# Mutating an antibody Fv against an Aquimarina DUF4359 protein

The target was a DUF4359 domain-containing protein from Aquimarina, possibly just one domain of it. The binder was an antibody Fv with a heavy chain (HC) and a light chain (LC), each numbered sequentially.

Target: MKPKLQTILLAISTILLGGLAYWHYLEANFSAKVIKDRELTITNYKKVINAMGRSGDISVKKLKTELRKEFDVDEKPGYNDYAKEYYYVLYPKKYEVNSREIWDFRGLELILDEEKAFKTITMYKP

Starting design: VH: EVQLQESGPSLVKPSQTLSLTCSVTGDSITRDLWNWIRKFPGNKLEYMGYILSKDITDYNPSLKSRISITRDTSKNQYYLQLNSVTTEDTATYYCARLSYEEGMAYWGQGTTLTVSS VL: DVLMTQTPLSLPVSLGDQASISCRSSQSLLDSDGFNMLEWYLQKPGQSPKLLIYKASNRHSGVPDRFSGSGSGTDFTLKISRVEAEDLGVYYCFQALFAPLTFGAGTKLELK

Co-folded model of the target and the binder:
């Protein structure tokens, strides 16, 4: 349990630092629309980091319960037979993008291995 | 392989509610956009709307007061409800999956609905 | 709403002819990642619509190479280099970028 918590905290730190660096690069180079899209992505990762902190371990069941405070998460996972992975799409509950572009949605995926244990979190674009 | 199949009534009376089911096999409806499209007599296609999650839908404004799209992930089905139908809603109804990478590569076979007294 | 204007609405051909169908959108279909979100569909009698082209110029798997899509922004073209009997039907362009998603009115490809 303690080694898994240390691994989660390291992953959280790495994700946060990478997101901040990317955000600064974007501010220098891109339109307000591109910047807003990246801010929503960063906001969603922060929600995941907070849910991991609230769960107290990497139990997928507890993590799902905490994620449901911020995201719509289906009861049944999807399965990717090519990758041999289960997945839950994390749909932000308060999705406030004002663009009429349907692909502006930025969500995340919770990826589990074949034993349904936590593997990673990635970006999701439908 | 992904397969979609529409089911529902073939005849509905004016002012009633149309309810259609799209049953999906070969993939989960927890990803991508799940759509309803209809074709009128005379070959006009109309995009009706999609569902991405229980709280993320988008509807054609021409139908917004009358349309509802919902899903049941445990059954791997999604649904169309169209209220207060008229003879102008007579059409062939299709379900289809839309993805950013490939468009609508997978369609149901279509189900023809007639609205008549 | 994004208006999708197809021309012509009817296209009589002889087998072996080249055919060209135009689609114009009322707004640019170039997305923030640099893709034109324009698709072409064929519907034959008694069948569901079939995807031919996505992202303006990419052929869907199994679509013959006599079909080609081109264009950018607001102006798009589908070309059929040599029309075969199996190509007859109604062609639709579709914009997959802005809600509500919209189809063109269709172009009926038919024998003279």
């Amino acid at each position: 349990m303690k080694p898994k918590l240390q691994t989660i905290l390291l992953a959280i730190s790495t994700i946060l630092l990478g997101g901040l660096a990317y955000w600064h690069y974007l501010e220098a180079n891109f339109s307000a629309k591109v910047i807003k899209d990246r801010e929503l992505t960063i906001t969603n990762y922060k929600k995941v980091i907070n849910a991991m902190g609230r769960s107290g371990d990497i139990s997928v069941k507890k993590l799902k319960t905490e994620l449901r405070k911020e995201f719509d998460v289906d009861e049944k996972p999807g399965y990717n037979d090519y990758a041999k992975e289960y997945y839950y799409v994390l749909y932000p509950k308060k999705y406030e993008v004002n663009s009429r572009e349907i692909w502006d949605f930025r969500g995340l995926e919770l990826i589990l291995d074949e034993e349904k244990a936590f593997k990673t979190i990635t970006m999701y674009k439908p | 392989e992904v397969q979609l199949q529409e089911s529902g009534p073939s005849l509905v009376k004016p002012s009633q509610t149309l309810s259609l089911t799209c049953s999906v096999t070969g993939d989960s409806i927890t990803r991508d956009l799940w759509n309803w499209i209809r074709k009128f007599p005379g070959n006009k296609l109309e995009y009706m709307g999609y569902i991405l999650s229980k709280d993320i839908t988008d509807y054609n404004p021409s139908l917004k007061s009358r349309i509802s799209i919902t899903r049941d992930t445990s059954k791997n089905q999604y649904y169309l409800q169209l209220n207060s139908v008229t003879t102008e809603d007579t059409a062939t109804y299709y379900c289809a999956r839309l993805s950013y990478e490939e468009g609508m590569a997978y369609w149901g076979q279509g189900t023809t609905l007639t609205v008549s007294s | 709403d994004v208006l999708m204007t197809q021309t012509p609405l009817s296209l009589p051909v002889s087998l072996g002819d080249q055919a060209s169908i135009s689609c114009r959108s009322s707004q640019s279909l170039l997305d923030s990642d640099g893709f034109n979100m324009l698709e072409w569909y064929l519907q034959k009698p008694g069948q569901s619509p079939k995807l031919l082209i996505y992202k303006a110029s990419n052929r869907h798997s199994g679509v013959p190479d006599r079909f080609s899509g081109s264009g950018s922004g607001t102006d798009f073209t589908l070309k059929i280099s040599r029309v075969e009997a199996e190509d007859l039907g109604v062609y639709y362009c579709f914009q997959a970028l802005f809600a509500p998603l919209t189809f063109g009115a269709g172009t009926k490809l038919e024998l003279k």

In the starting design, CDR-H1 and CDR-H2 lay against the target's Tyr87, Tyr91, Phe105 and Tyr124. HC Arg31 formed a salt bridge with target Glu109, and the framework residue HC Arg71 formed another with target Asp74. CDR-L3 followed the target loop from Arg100 to Trp103, whose tryptophan was surrounded by side chains from both HC and LC.

All structures and binding effects described here were computed, not measured. A script chose the mutations, and each mutant was built on and compared with the best design so far, called the reference.

## 1. HC Leu98→Ala

HC Leu98, in CDR-H3, rested against target Trp103. Shortening it to alanine left the score about level, so the reference stayed. Alanine only grazed the tryptophan, while LC Ser32 gained hydrogen bonds to target Glu101 and LC Ala99 lost a backbone bond to target Arg100. Other residues around Trp103 may have made the leucine dispensable.

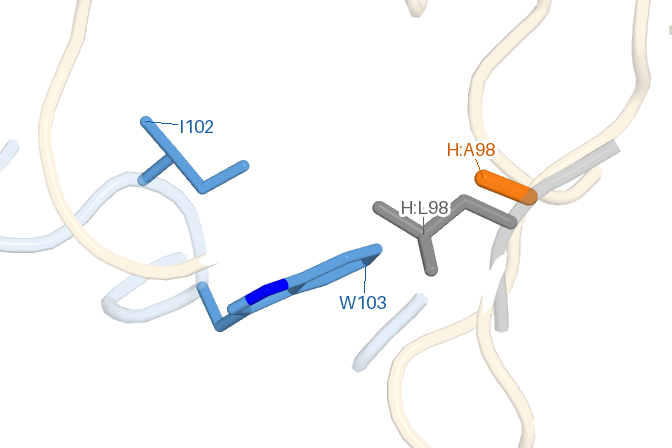
HC Leu98→Ala beside target Ile102 and Trp103, with the old side chain in gray, the new one in orange and target residues in blue. Each close-up shows one of several predicted models, with close polar atoms joined by dashes; some don't hold up in repeat predictions, and the text doesn't count them.

## 2. HC Asp55→Arg and HC Tyr100→Lys

HC Asp55, in CDR-H2, sat against target Asp72, putting like charges together. HC Tyr100, in CDR-H3, contacted target Trp103 and Lys125. The pair of mutations was predicted to boost binding, and the mutant became the reference.

HC Arg55 made a salt bridge with target Asp72, and HC Lys100 kept the Trp103 contact. Each also lay near a positive target residue, Lys93 and Lys125 respectively. Turning repulsion into attraction at Asp72 is a plausible explanation, but neither mutation was tested alone.

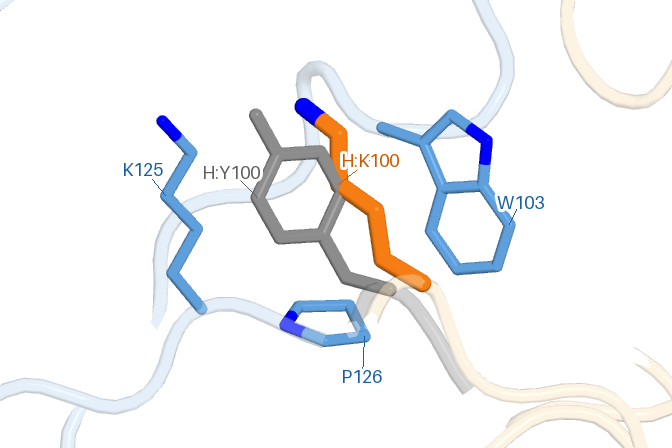
HC Tyr100→Lys with target Trp103, Lys125 and Pro126.

## 3. HC Thr30→Ile

HC Thr30, in CDR-H1, touched target Asp74 and hydrogen-bonded through its backbone to target Tyr91. The isoleucine mutant was superior by the score and was carried forward.

Isoleucine kept both interactions and also reached target Pro77, Tyr87 and Val89. It branches like threonine but is longer and has no hydroxyl, which probably suited this largely nonpolar patch.

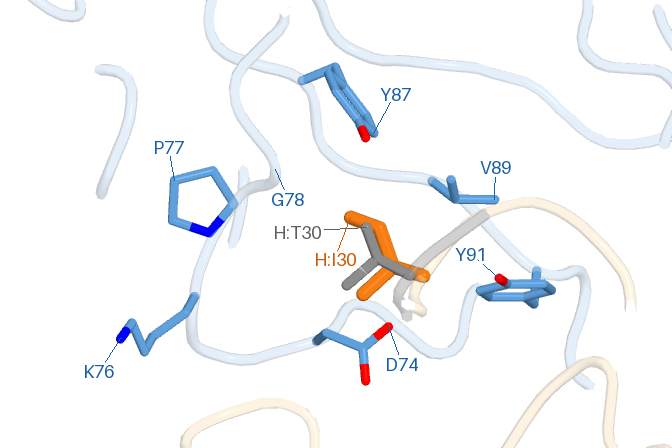
HC Thr30→Ile among target Asp74, Pro77, Tyr87, Val89 and Tyr91.

## 4. HC Leu52→Glu, LC Asp31→Arg and LC Ala99→Gly

HC Leu52, in CDR-H2, lay against target Tyr91 and Phe105. LC Asp31, in CDR-L1, was near the like-charged target Glu101, and LC Ala99, in CDR-L3, brushed target Arg100 and Ile102. Together the mutations were predicted to diminish binding sharply, and they were dropped.

HC Glu52 held on to Tyr91 but lost Phe105. LC Arg31 met Trp103 instead of pairing with Glu101, and LC Gly99 made a backbone bond to Arg100. Placing a carboxylate among aromatic rings may have been costly, though the other mutations could share the blame.

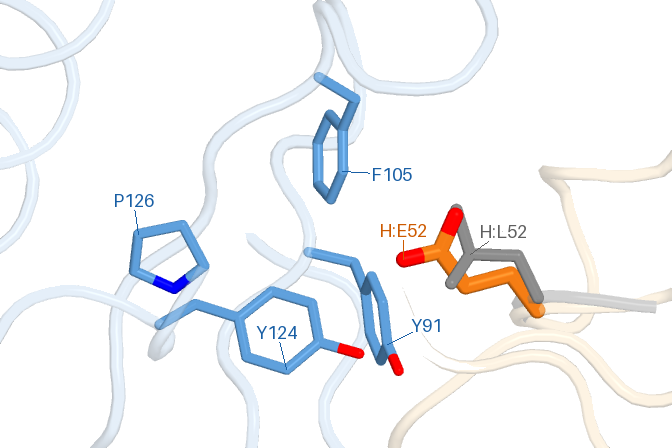
HC Leu52→Glu with target Tyr91, Phe105, Tyr124 and Pro126.

## 5. HC Ile30→Phe

HC Ile30 contacted target Asp74, Pro77, Tyr87 and Val89. With phenylalanine there, the mutant was inferior by the score, and isoleucine stayed.

The ring reached target Gly78 but gave up Val89, and HC Leu52 lost its backbone bond to target Tyr91. Shape seemed to matter as well as hydrophobicity, with a flat ring fitting less well than a compact branched chain.

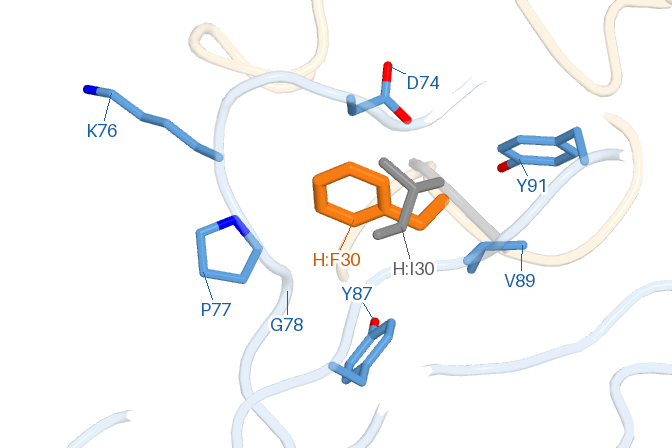
HC Ile30→Phe near target Asp74, Pro77, Gly78, Tyr87 and Val89.

## 6. HC Asp27→Ser and HC Ser28→Lys

Both CDR-H1 residues sat at the rim, HC Asp27 skimming target Tyr79 and Tyr87, and HC Ser28 skimming target Gly78 and Tyr87. The double mutant proved far inferior by the score and was discarded.

HC Ser27 made no lasting contact, HC Lys28 leaned on Gly78, and HC Ile30 lost target Val89. These small shifts do not readily explain so large a drop, although the loop may have been unsettled.

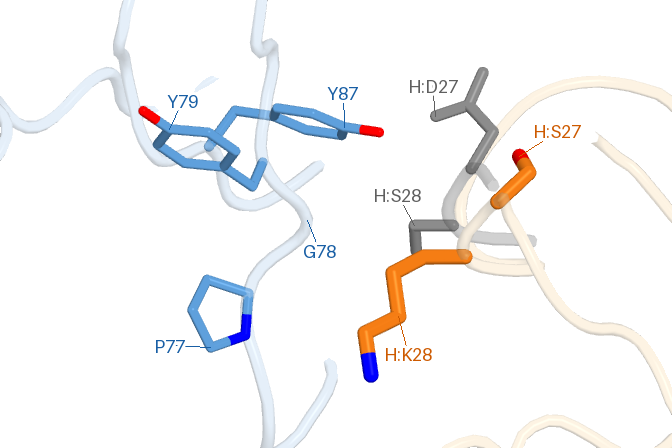
HC Asp27→Ser and HC Ser28→Lys beside target Pro77, Gly78, Tyr79 and Tyr87.

## 7. HC Glu101→Ser, LC Ala96→Phe and LC Phe98→Ser

HC Glu101, in CDR-H3, had no stable partner on the target. In CDR-L3, the backbone of LC Ala96 bonded to target Trp103, and LC Phe98 lay along target Arg100 and Glu101. This combination was predicted to boost binding and became the reference.

LC Phe96 kept the backbone bond and added side-chain contact with Trp103. LC Ser98 hydrogen-bonded to the backbone of Arg100, and LC Ala99 gained a backbone bond with target Ser99. HC Ser101 remained unengaged. A closer fit between the two loops may have helped, but no single mutation can be credited.

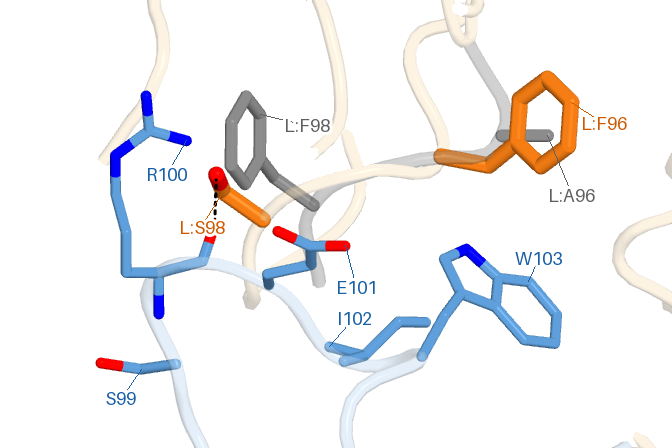
LC Ala96→Phe and LC Phe98→Ser along the target loop from Ser99 to Trp103.

## 8. HC Ile30→Met, HC Arg31→Trp and HC Ile56→Tyr

HC Ile30 touched target Asp74, Tyr87 and Val89, while HC Arg31 lay against target Tyr87 and Tyr124 and paired with Glu109. HC Ile56, in CDR-H2, contacted target Tyr95 and Phe105. Predicted binding was greatly diminished, so the reference held.

HC Trp31 hydrogen-bonded to Tyr87, and HC Tyr56 to the backbone of target Pro92. However, the Glu109 salt bridge vanished, HC Met30 missed Val89, and HC Asp32 lost its backbone bond to Tyr124. The new contacts apparently could not make up for those losses.

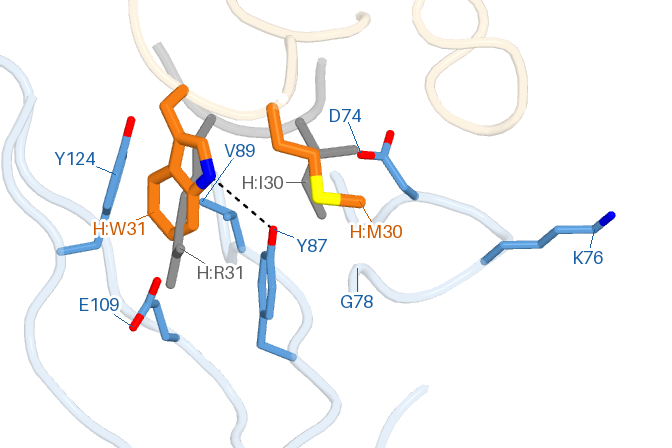
HC Ile30→Met and HC Arg31→Trp with target Asp74, Tyr87, Val89, Glu109 and Tyr124.

## 9. HC Ile30→Pro and HC Leu98→Phe

HC Ile30 occupied the patch at target Tyr87 and Val89, and HC Leu98 met target Trp103. This mutant was far inferior by the score and was set aside.

The complex could not be modelled reliably, so no new contacts can be described. Proline might have distorted CDR-H1, or phenylalanine might have crowded Trp103.

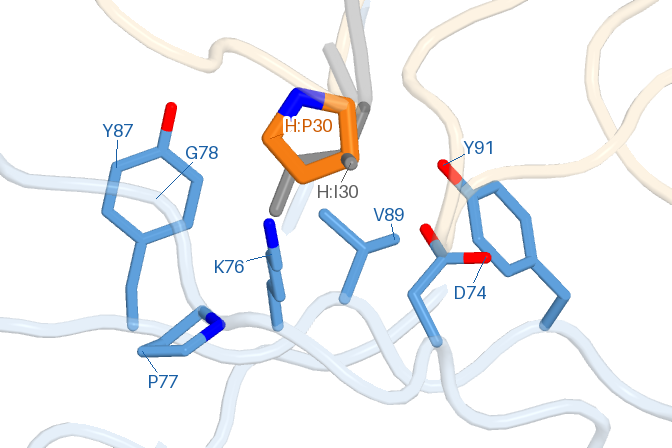
HC Ile30→Pro with target Asp74, Tyr87, Val89 and Tyr91.

## 10. HC Ser53→Lys and LC Leu101→Ser

HC Ser53, in CDR-H2, sat against target Tyr91, and LC Leu101, in CDR-L3, against target Ile102. The mutations were predicted to diminish binding severely, and neither was kept.

Again, no trustworthy binding arrangement emerged. Lysine may have been too long for its site, and serine may have left Ile102 short of a nonpolar partner, but these are guesses.

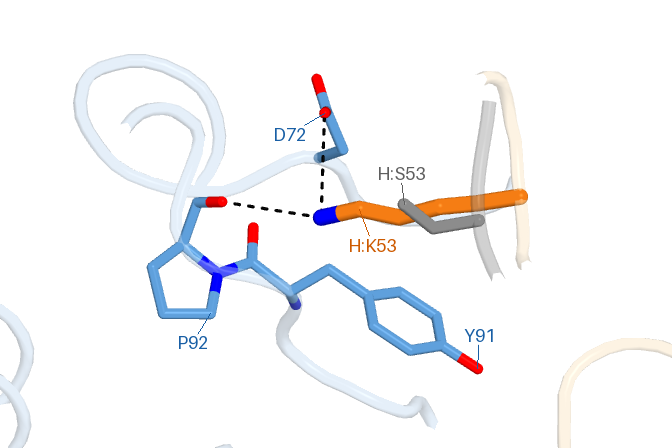
HC Ser53→Lys near target Asp72, Tyr91 and Pro92.

## 11. HC Leu98→Gly

This mutation removed the side chain through which HC Leu98 touched target Trp103. The score hardly moved, and the reference was retained.

Glycine had no persistent target contact, while LC Phe96 picked up target Ile102. As with alanine, the result suggested that the leucine contributed little that its neighbours could not supply.

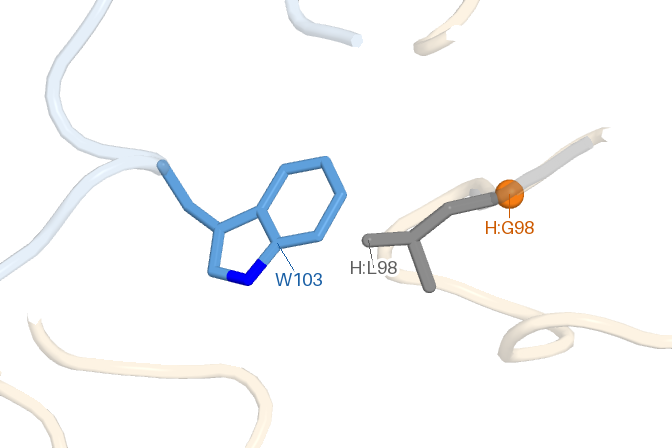
HC Leu98→Gly beside target Trp103.

## 12. HC Arg31→His

HC Arg31 combined contact with target Tyr87 and Tyr124 with a salt bridge to target Glu109. Histidine alone made the mutant far inferior by the score, so arginine stayed.

HC His31 still touched both tyrosines, but the salt bridge was gone, and HC Ile30 slipped off target Val89. Shorter and mostly uncharged, histidine probably could not stand in for arginine at Glu109. The earlier tryptophan had lost the same bridge.

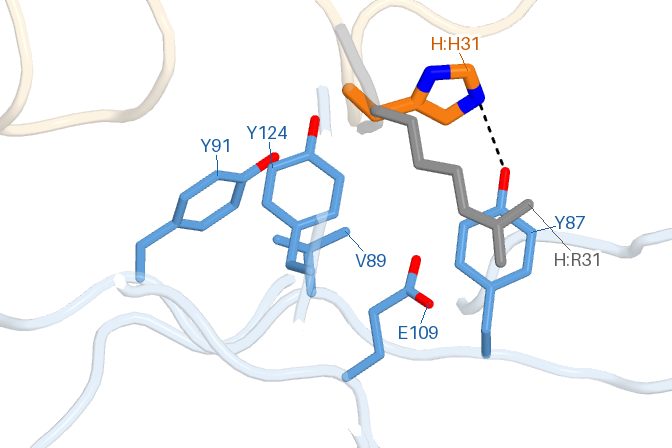
HC Arg31→His with target Tyr87, Glu109 and Tyr124.

## 13. HC Ile30→Thr and LC Ser32→Lys

HC Ile30 contacted target Asp74, Tyr87 and Val89, and LC Ser32, in CDR-L1, hydrogen-bonded to target Glu101. The mutations were predicted to diminish binding substantially and were not adopted.

The restored HC Thr30 lost Tyr87 and Val89. LC Lys32 left Glu101 for a salt bridge with target Asp104, close to the like-charged target Arg106. Undoing the isoleucine gain likely explained part of the drop, while the lysine's share was unclear.

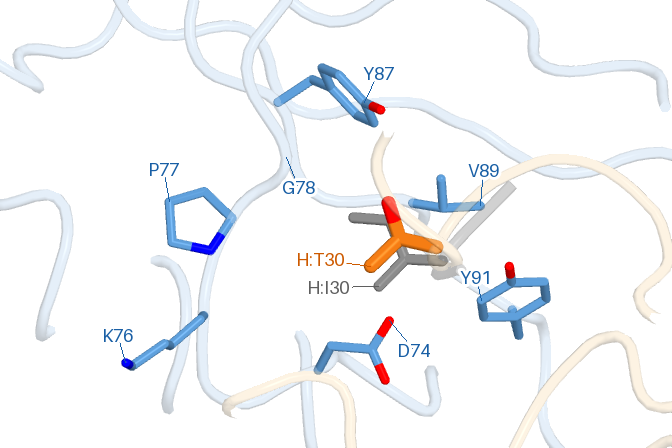
HC Ile30→Thr among target Asp74, Tyr87, Val89 and Tyr91.

## 14. LC Phe96→Val

LC Phe96 engaged target Trp103 through both its ring and its backbone. Valine left predicted binding essentially unchanged, and phenylalanine was kept.

The side-chain contact disappeared, but the backbone hydrogen bond survived. The ring therefore seemed unnecessary for the gain in mutant 7.

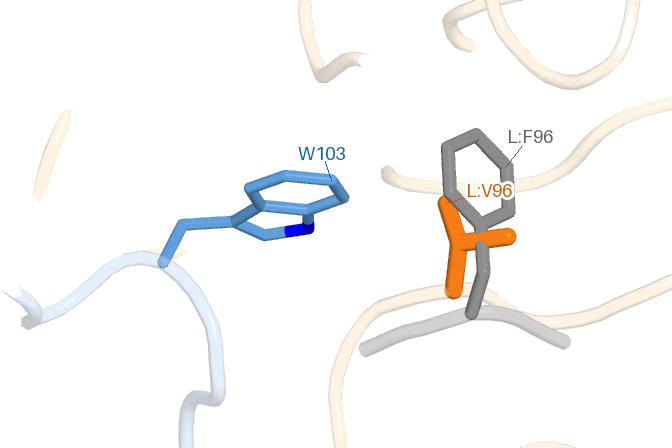
LC Phe96→Val beside target Trp103.

## 15. HC Thr57→Ile

HC Thr57, in CDR-H2, made only glancing contact with target Val97. The isoleucine mutant roughly tied with the reference and did not replace it. Its contact with Val97 was equally faint, so the added hydrophobicity probably had little to act on.

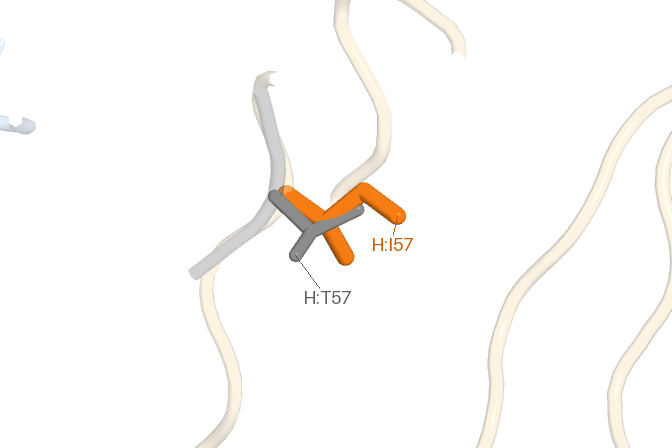
HC Thr57→Ile, with no target residue close enough to be drawn.

## The final design

Mutant 7 was the best overall, far superior to the start by the score and with a confidently modelled interface. It carried HC Thr30→Ile, Asp55→Arg, Tyr100→Lys and Glu101→Ser, plus LC Ala96→Phe and Phe98→Ser.

Final design: VH: EVQLQESGPSLVKPSQTLSLTCSVTGDSIIRDLWNWIRKFPGNKLEYMGYILSKRITDYNPSLKSRISITRDTSKNQYYLQLNSVTTEDTATYYCARLSKSEGMAYWGQGTTLTVSS VL: DVLMTQTPLSLPVSLGDQASISCRSSQSLLDSDGFNMLEWYLQKPGQSPKLLIYKASNRHSGVPDRFSGSGSGTDFTLKISRVEAEDLGVYYCFQFLSAPLTFGAGTKLELK

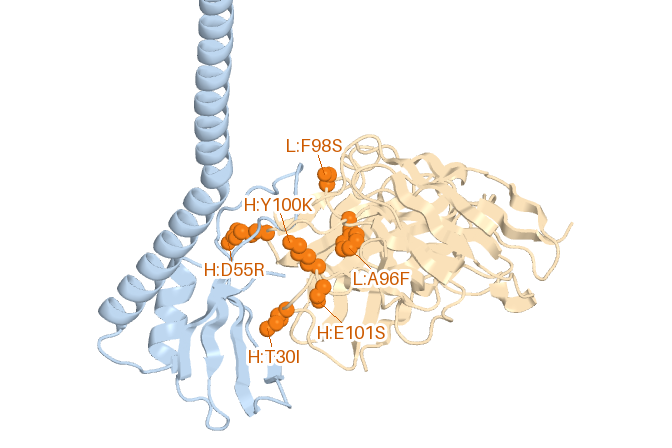
The final complex, with the target in pale blue, the binder in pale orange and side chains that differ from the start as orange spheres.

## What this target wants

The clearest predicted preferences lay in CDR-H1. At HC 30, a branched nonpolar side chain reaching target Tyr87 and Val89 was favored, with isoleucine beating threonine and phenylalanine. At HC 31, the predictions favored arginine, long and positive enough to pair with target Glu109.

Evidence elsewhere came mostly from combined mutations. It favored a positive residue at HC 55 facing target Asp72, leucine at HC 52 among the aromatic rings, and a CDR-L3 that hydrogen-bonded along the target loop from Ser99 to Trp103, with serine at LC 98. HC 98 tolerated smaller residues, LC 96 accepted valine, and HC 57 accepted isoleucine.

The predictions argued against giving up the Glu109 bridge or the Val89 contact. More tentatively, they disfavored an acid at HC 52, proline at HC 30, lysine at HC 53, serine at LC 101 and reworking the rim at HC 27 and 28.